Exploring a minibinder for a BlaI/MecI/CopY family regulator

The surface this binder covers is a stretch of helices, rich in leucines and aromatic rings, with several charged side chains alongside. It belongs to the target, a BlaI/MecI/CopY family transcriptional regulator from Bacteroidota. The binder has 64 residues and meets it mainly with the second and third of its three helices.

Target sequence: MSQRLTKAEEEIMLILWKLKEAIVRDVINNLDDPETPYTTVSTVIRILEKKGFVHHRAVGTTYLYYPTLSKREYLRAYLKGIAKSYFDGSSSNLVTFFAKESDIGISELKTLIEEVETELKKEDKHGK

Starting binder: MTEEERERLYRFYRGRILAAIRAGSNYSKMIVWLLAIQALERSDPGDEKMEDLTMFAIRWIRDN

The predicted pose of the binder on its target:
Amino acid sequence: MSQRLTKAEEEIMLILWKLKEAIVRDVINNLDDPETPYTTVSTVIRILEKKGFVHHRAVGTTYLYYPTLSKREYLRAYLKGIAKSYFDGSSSNLVTFFAKESDIGISELKTLIEEVETELKKEDKHGK
Amino acid sequence: MTEEERERLYRFYRGRILAAIRAGSNYSKMIVWLLAIQALERSDPGDEKMEDLTMFAIRWIRDN
Repeated sequence: MSQRLTKAEEEIMLILWKLKEAIVRDVINNLDDPETPYTTVSTVIRILEKKGFVHHRAVGTTYLYYPTLSKREYLRAYLKGIAKSYFDGSSSNLVTFFAKESDIGISELKTLIEEVETELKKEDKHGK
Repeated sequence: MTEEERERLYRFYRGRILAAIRAGSNYSKMIVWLLAIQALERSDPGDEKMEDLTMFAIRWIRDN
């Protein structure tokens, strides 16, 4: 299951994945609009904490924020969530459906679909 | 994987994803989605360029 991020939330997550950990000022300095008010940014970070995407730890009187999941984990969850809008969330069903129902005869596409199916089966075993 | 191998893999997927986008067919979103999954699975953990490509693909699928 993937959670959708707003554009503002996504921008902040991209910054945190780049920086690994950051205080709010560091996040602000990396925004497209670095004049964004501090309280606006800290509010979005708190929302990300409630959604489970960010944690913090105290360093002196300051909080350092860091992501709870890797960018790769997020991207993978997002891509799997998209699969549901195409077909019941099963990559095997997509391969079978596309190969069976397509009139186009796209050999390269079938090869890519098979490779994806194989990699997803390996992930189920290995927990990538 | 070596840096040369990472770069070759990145160029391969970037080229294929952009070609699917430019084709503008009824299959473009599905092809981009499949390419993005495979790119992510074949890359080393922490391959920032490939992760950025995957994010680009996701955004394109979302927005188109």

All structures and outcomes here are computed rather than measured, so real binding may differ. Each trial alters the running best, initially the starting binder, and is compared with it. Mutations carry forward only when the prediction improves.

Problem: Is binding preserved in the I61Q variant?

Solution: No, it is predicted to fall. I61, on binder helix 3, has no steady target contact, and the variant cannot be placed reliably, so contacts do not explain the loss. Polar glutamine may simply suit these surroundings less than hydrophobic isoleucine.

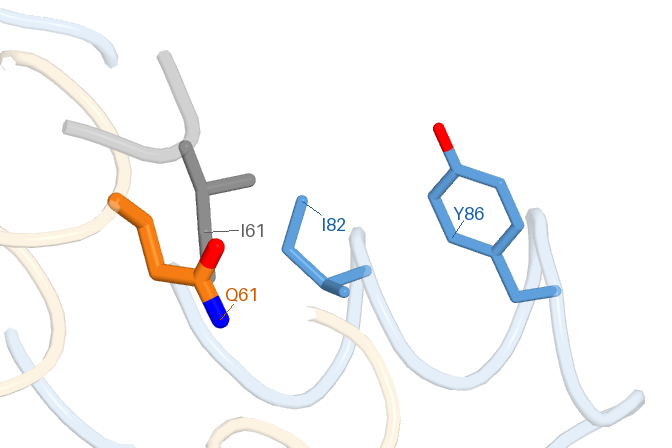
I61Q near target I82 and Y86, with the old side chain gray, the new one orange and target residues blue. These views use one predicted model apiece and draw its polar contacts as dashes; the text counts only contacts that most of the models share.

Problem: Do I37L and R62W together do anything to binding?

Solution: Yes, they are expected to weaken it. I37 on helix 2 rests against target L79, while R62 on helix 3 forms a salt bridge with target E10. The variant has no dependable bound structure, and neither mutation can be blamed alone.

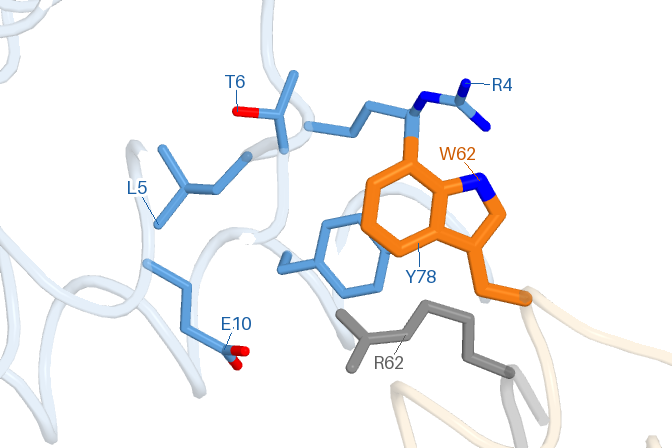
R62W with target residues including E10 and Y78.

Problem: At a best estimate, does T54V strengthen, weaken or preserve binding?

Solution: It strengthens predicted binding and joins the running best. Both side chains touch target L75 from helix 3, but valine has a methyl in place of threonine's hydroxyl, probably a better match for leucine. Elsewhere, binder E51 gains a salt bridge to target R72 and binder I61 reaches target I82, while binder M30 and M55 lose target F98 and L14, respectively.

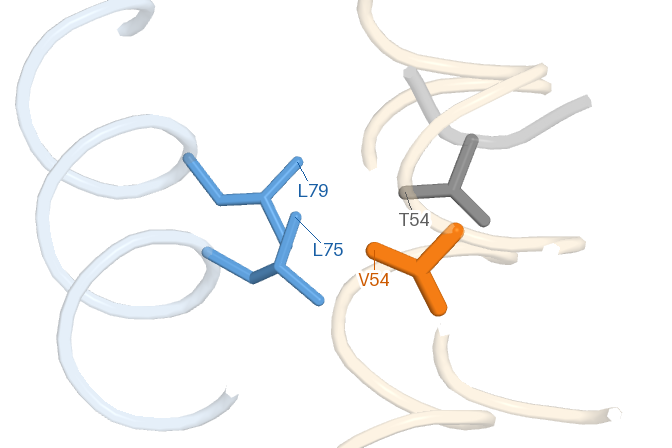
T54V beside target L75 and L79.

Problem: Suppose I37V and M55L are present. Is this a poorer binder?

Solution: No, it is modelled as a better one, and both carry forward. The smaller V37 still touches target L79. On helix 3, L55 keeps target L75 and exchanges target Y74 for L14. The hydrophobic fit may be neater, though this trial cannot divide the credit.

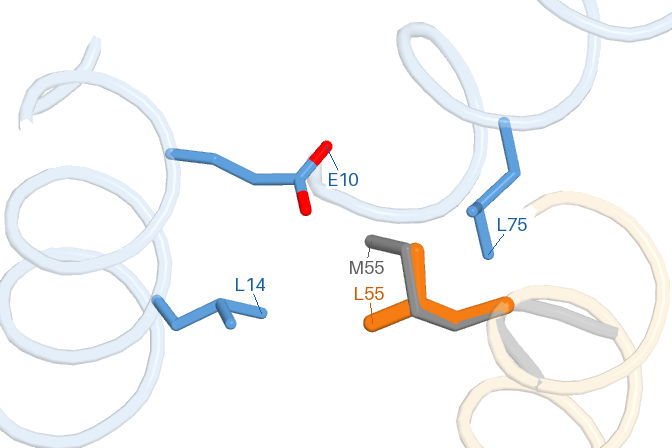
M55L near target E10, L14 and L75, with the old binder overlaid on the new pose.

Problem: Imagine a binder differing from the running best only by I31Q. How does its affinity compare?

Solution: Predicted affinity is roughly unchanged. I31 on helix 2 lies against target V116 and L120, whereas glutamine finds no lasting partner. Those hydrophobic contacts appear dispensable.

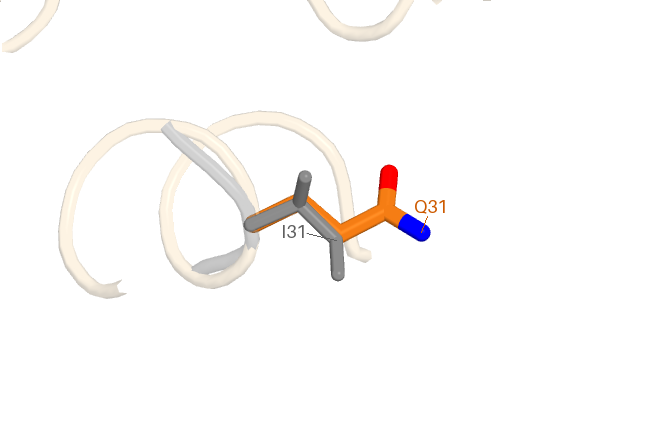
I31Q, with the old binder overlaid on the new pose and no target residue close enough to draw.

Problem: Is complex formation favoured or disfavoured by A20G with S28L?

Solution: Strongly disfavoured, in a prediction that yields no trustworthy arrangement. Neither A20 on helix 1 nor S28 on helix 2 consistently touches the target, so lost contacts offer no explanation. Glycine might loosen its helix, or leucine might crowd its neighbours.

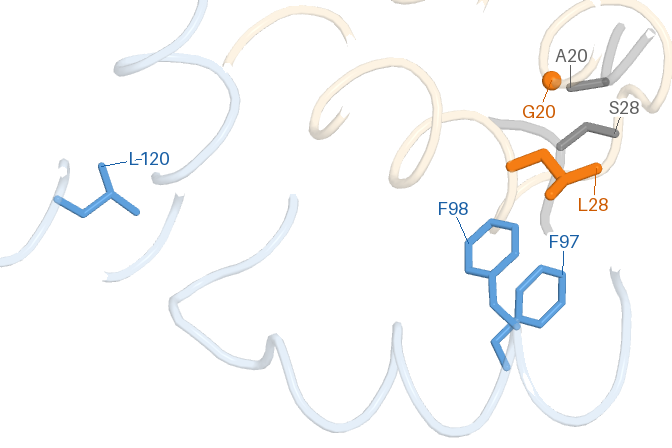
S28L and A20G with target F97, F98 and L120.

Problem: Does the I58W variant preserve binding?

Solution: No, computed binding drops sharply. I58 on helix 3 nestles among target L75, Y78, L79 and I82. With tryptophan the binder's placement becomes uncertain, plausibly because the large double ring cannot fit that space.

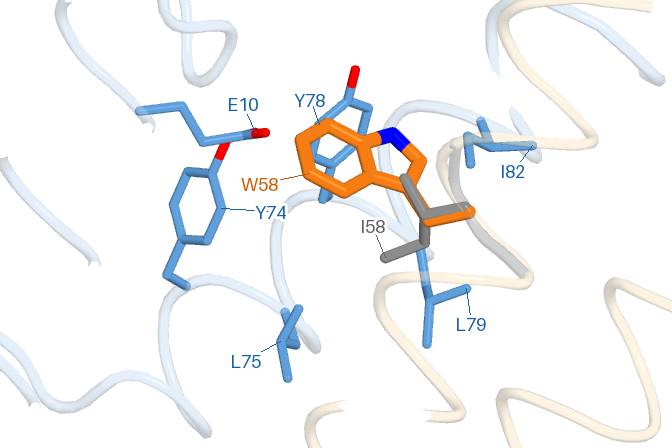
I58W among target L75, Y78, L79 and I82, with the variant overlaid on the earlier pose.

Problem: Does pairing S25L with V54Y affect binding at all?

Solution: Yes, it greatly weakens predicted binding. Binder loop residue S25 hydrogen bonds to target E123, and V54 touches target L75. No reliable complex emerges afterwards. Losing serine's hydroxyl or forcing bulky tyrosine into valine's place could each be responsible.

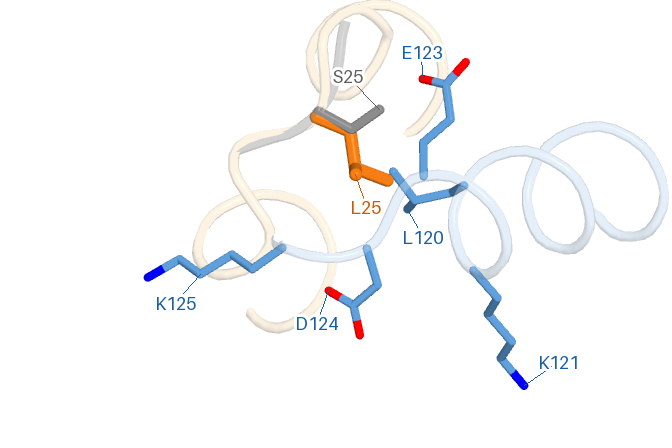
S25L near target L120, E123 and D124, with the variant overlaid on the earlier pose.

Problem: Is P45Q likely to strengthen, weaken or preserve binding?

Solution: It preserves it, by this computed estimate. Proline and glutamine both merely graze target R72 from a binder loop, so there seems little to gain or lose.

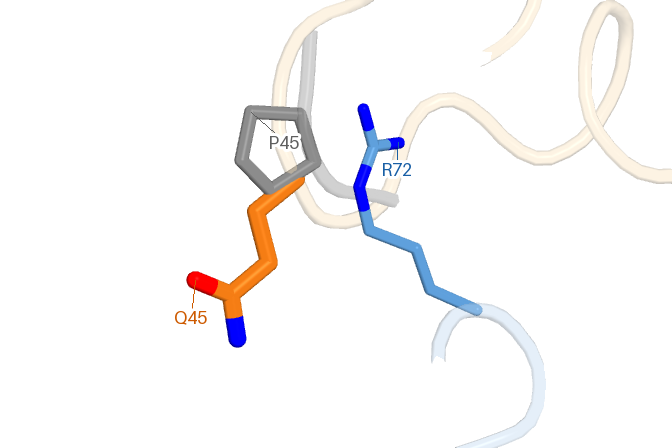
P45Q beside target R72.

Problem: Suppose the binder carries L40I. Does it become poorer?

Solution: No, it is predicted to be about as good. This helix 2 residue loses target L75 but still leans on target R72 and R76. Its hydrogen bond to R72 also survives, since it uses the binder's backbone, and may help the position tolerate different branching.

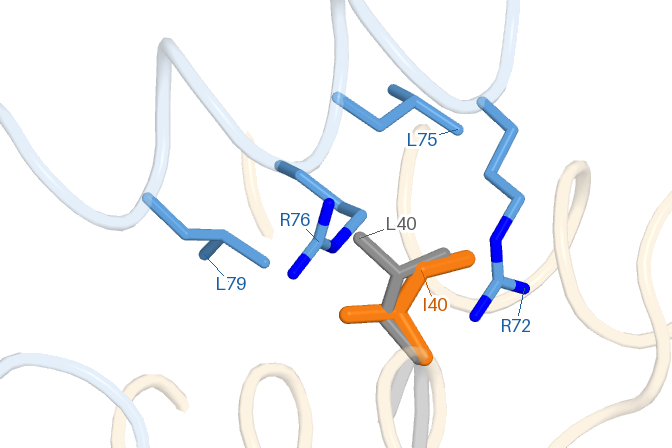
L40I with target R72, L75, R76 and L79, the old binder overlaid on the new pose.

Problem: Picture the running best with only R16K added. How does affinity compare?

Solution: Modelled affinity is comparable. R16 on helix 1 forms a salt bridge with target E117, which the shorter lysine does not maintain. Binder E51 gains one with target R72, possibly compensating.

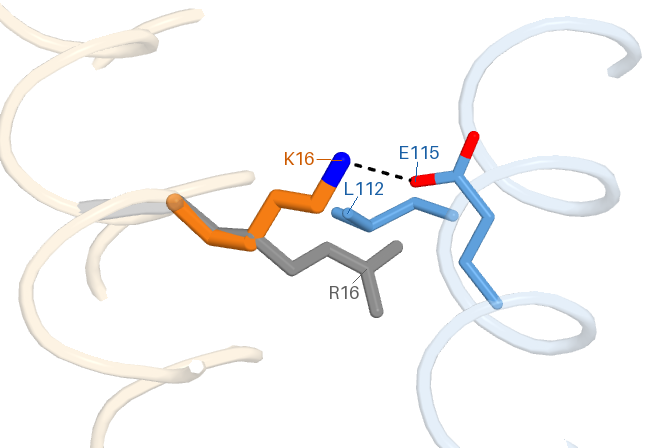
R16K near target L112 and E115, with the old binder overlaid on the new pose.

Problem: Do R6K and W33I favour or disfavour the complex?

Solution: Neither, according to the prediction. Position 6 on helix 1 has no steady target partner either way. On helix 2, I33 keeps target I82 and A83 and adds Y86, but lacks tryptophan's contacts with target F87 and F98 and its hydrogen bond to the target L79 backbone. Neighbours may fill in: binder L34 reaches target F87, and binder L40 and V54 reach target L79.

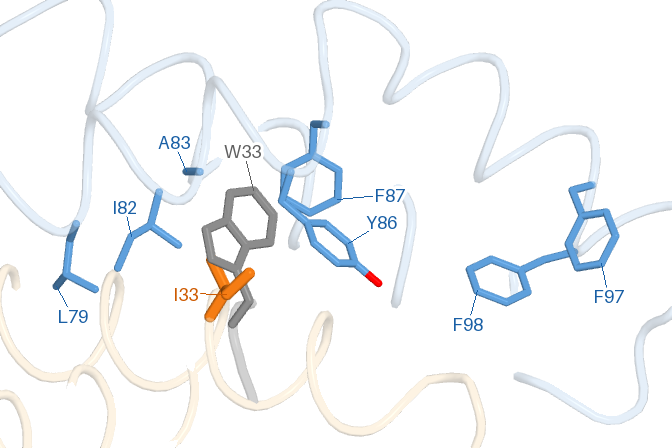
W33I with target residues including L79, I82, A83, Y86 and F87.

Problem: Is binding preserved with N26R and L35S?

Solution: Yes, predicted binding is essentially preserved. In a binder loop, R26 gains contact with target I104 and a salt bridge to target E108, where asparagine has no steady partner. On helix 2, S35 gives up leucine's faint touch on target E117. The effects may be small or may cancel.

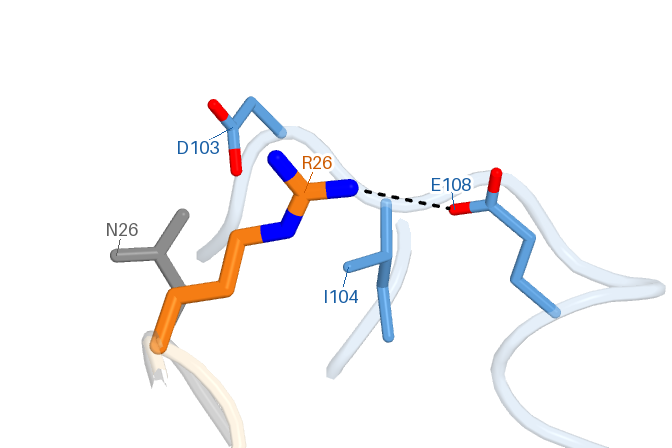
N26R near target D103, I104 and E108, with the old binder overlaid on the new pose.

Problem: Does R59H do anything to binding?

Solution: Yes, it is predicted to strengthen it, giving a new running best. Arginine on helix 3 forms a salt bridge with target E10. Histidine instead hydrogen bonds to E10 and lies against it, and the binder shifts. The compact ring may allow a snugger fit.

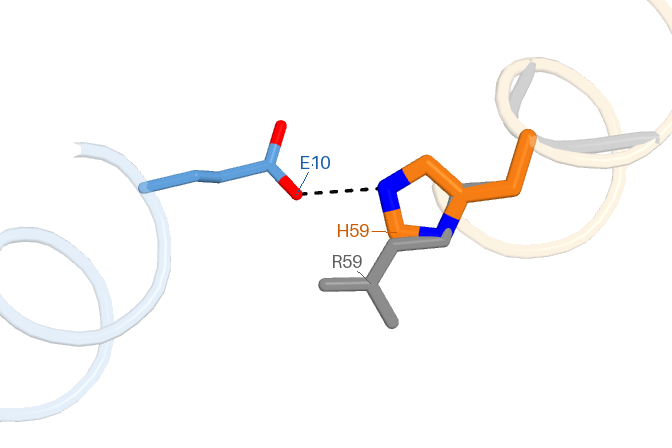
R59H beside target E10, with the old binder overlaid on the new pose.

Problem: What is the best estimate for H59Y: stronger, weaker or unchanged binding?

Solution: Weaker, as computed. Tyrosine also touches and hydrogen bonds to target E10, but the binder moves, separating its I58 from target L75 and its I61 from target I82. The larger ring seems to keep its local contact at the expense of hydrophobic packing nearby.

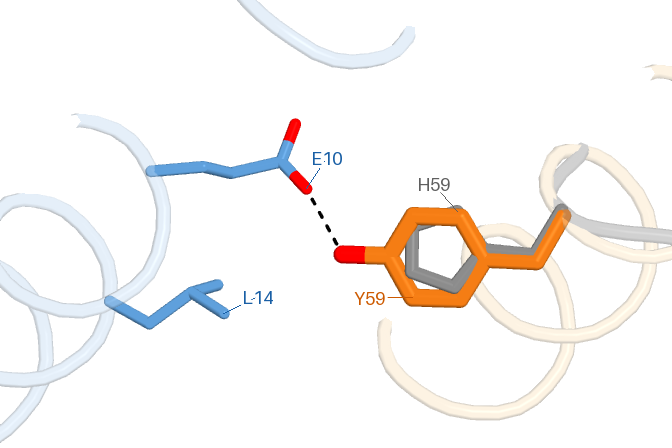
H59Y near target E10 and L14, with the old binder overlaid on the new pose.

Problem: Suppose L55M is introduced. Does that make a poorer binder?

Solution: Yes, a poorer one by prediction. Methionine retains target L14 and L75 and adds E10 and Y74, while the binder shifts and its R62 forms a salt bridge with target E10. These extra contacts do not explain the loss, though leucine may be better shaped or cheaper to immobilise. This isolated reversal suggests that M55L contributes to the earlier paired gain.

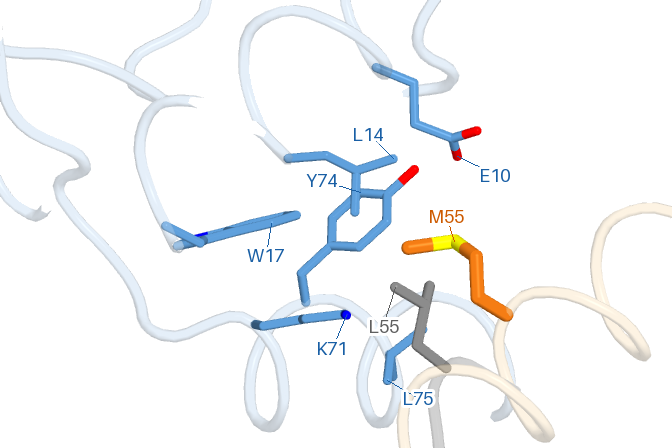
L55M with target residues including E10, L14, Y74 and L75.

Problem: Imagine a version differing only by R42Q and R62V. Where does its affinity stand?

Solution: Expected affinity is about the same. Q42 on helix 2 meets target I106, where arginine has no stable contact. V62 settles against target I82, replacing glancing contacts with target K7, E10 and Y78. The binder also shifts, its M30 leaving target L94 and its I58 leaving target L75, so gains and losses may balance.

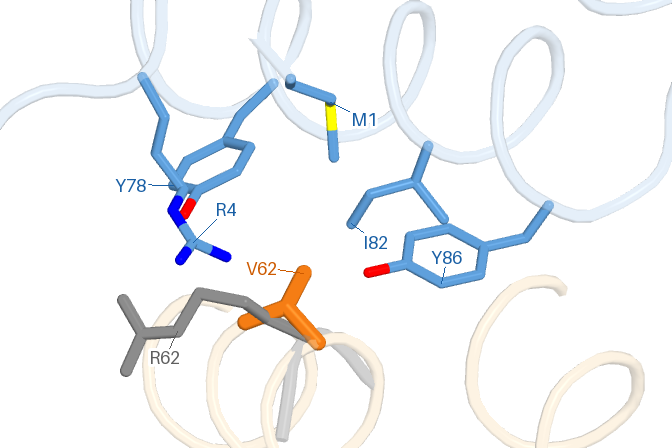
R62V near target Y78, I82 and Y86, with the old binder overlaid on the new pose.

Problem: Is complex formation favoured or disfavoured by S43H?

Solution: Disfavoured, as modelled. Binder loop residue S43 hydrogen bonds to target R72 through both backbone and side chain. Histidine only rests against R72, and the binder shifts. A new salt bridge from binder E41 to that arginine apparently cannot make up the difference.

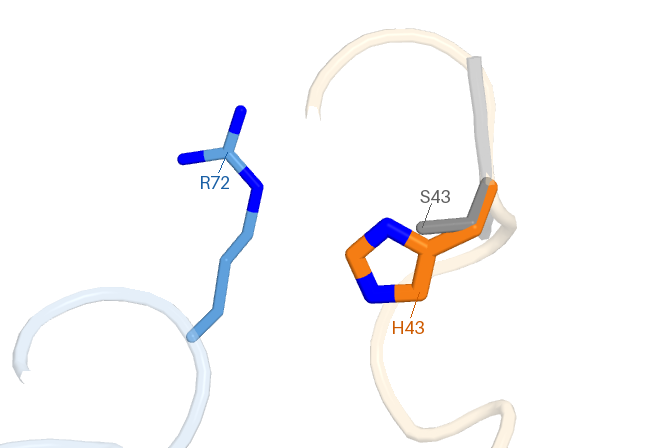
S43H beside target R72, with the old binder overlaid on the new pose.

The best design overall carries I37V, T54V, M55L and R59H. It is predicted to bind far better than the starting binder, with a confidently modelled interface.

Final sequence: MTEEERERLYRFYRGRILAAIRAGSNYSKMIVWLLAVQALERSDPGDEKMEDLVLFAIHWIRDN

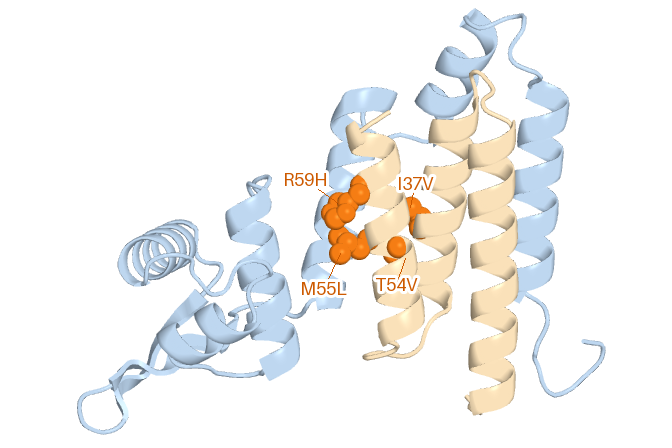
The whole final complex, with the target pale blue, the binder pale orange and side chains that differ from the start as orange spheres.

For this target, the predictions favour modestly sized, branched hydrophobic side chains along the helix bearing target L75, Y78, L79 and I82. Binder V54, L55, I58 and I61 have the clearest support, with V37 and L40 packing alongside. Binder M30, W33 and L34 extend the interface towards target F87, L94 and I113, although isoleucine appears acceptable at position 33.

At the charged sites, the predictions favour binder histidine at 59 against target E10 and serine at 43 for hydrogen bonding to target R72, while binder D52 pairs with target K71. They argue against polar residues at binder positions 54 and 61, methionine at 55, histidine at 43, tyrosine at 59 and especially tryptophan at 58. The pairs A20G with S28L, S25L with V54Y, and I37L with R62W are also disfavoured, though the responsibility within each remains unresolved.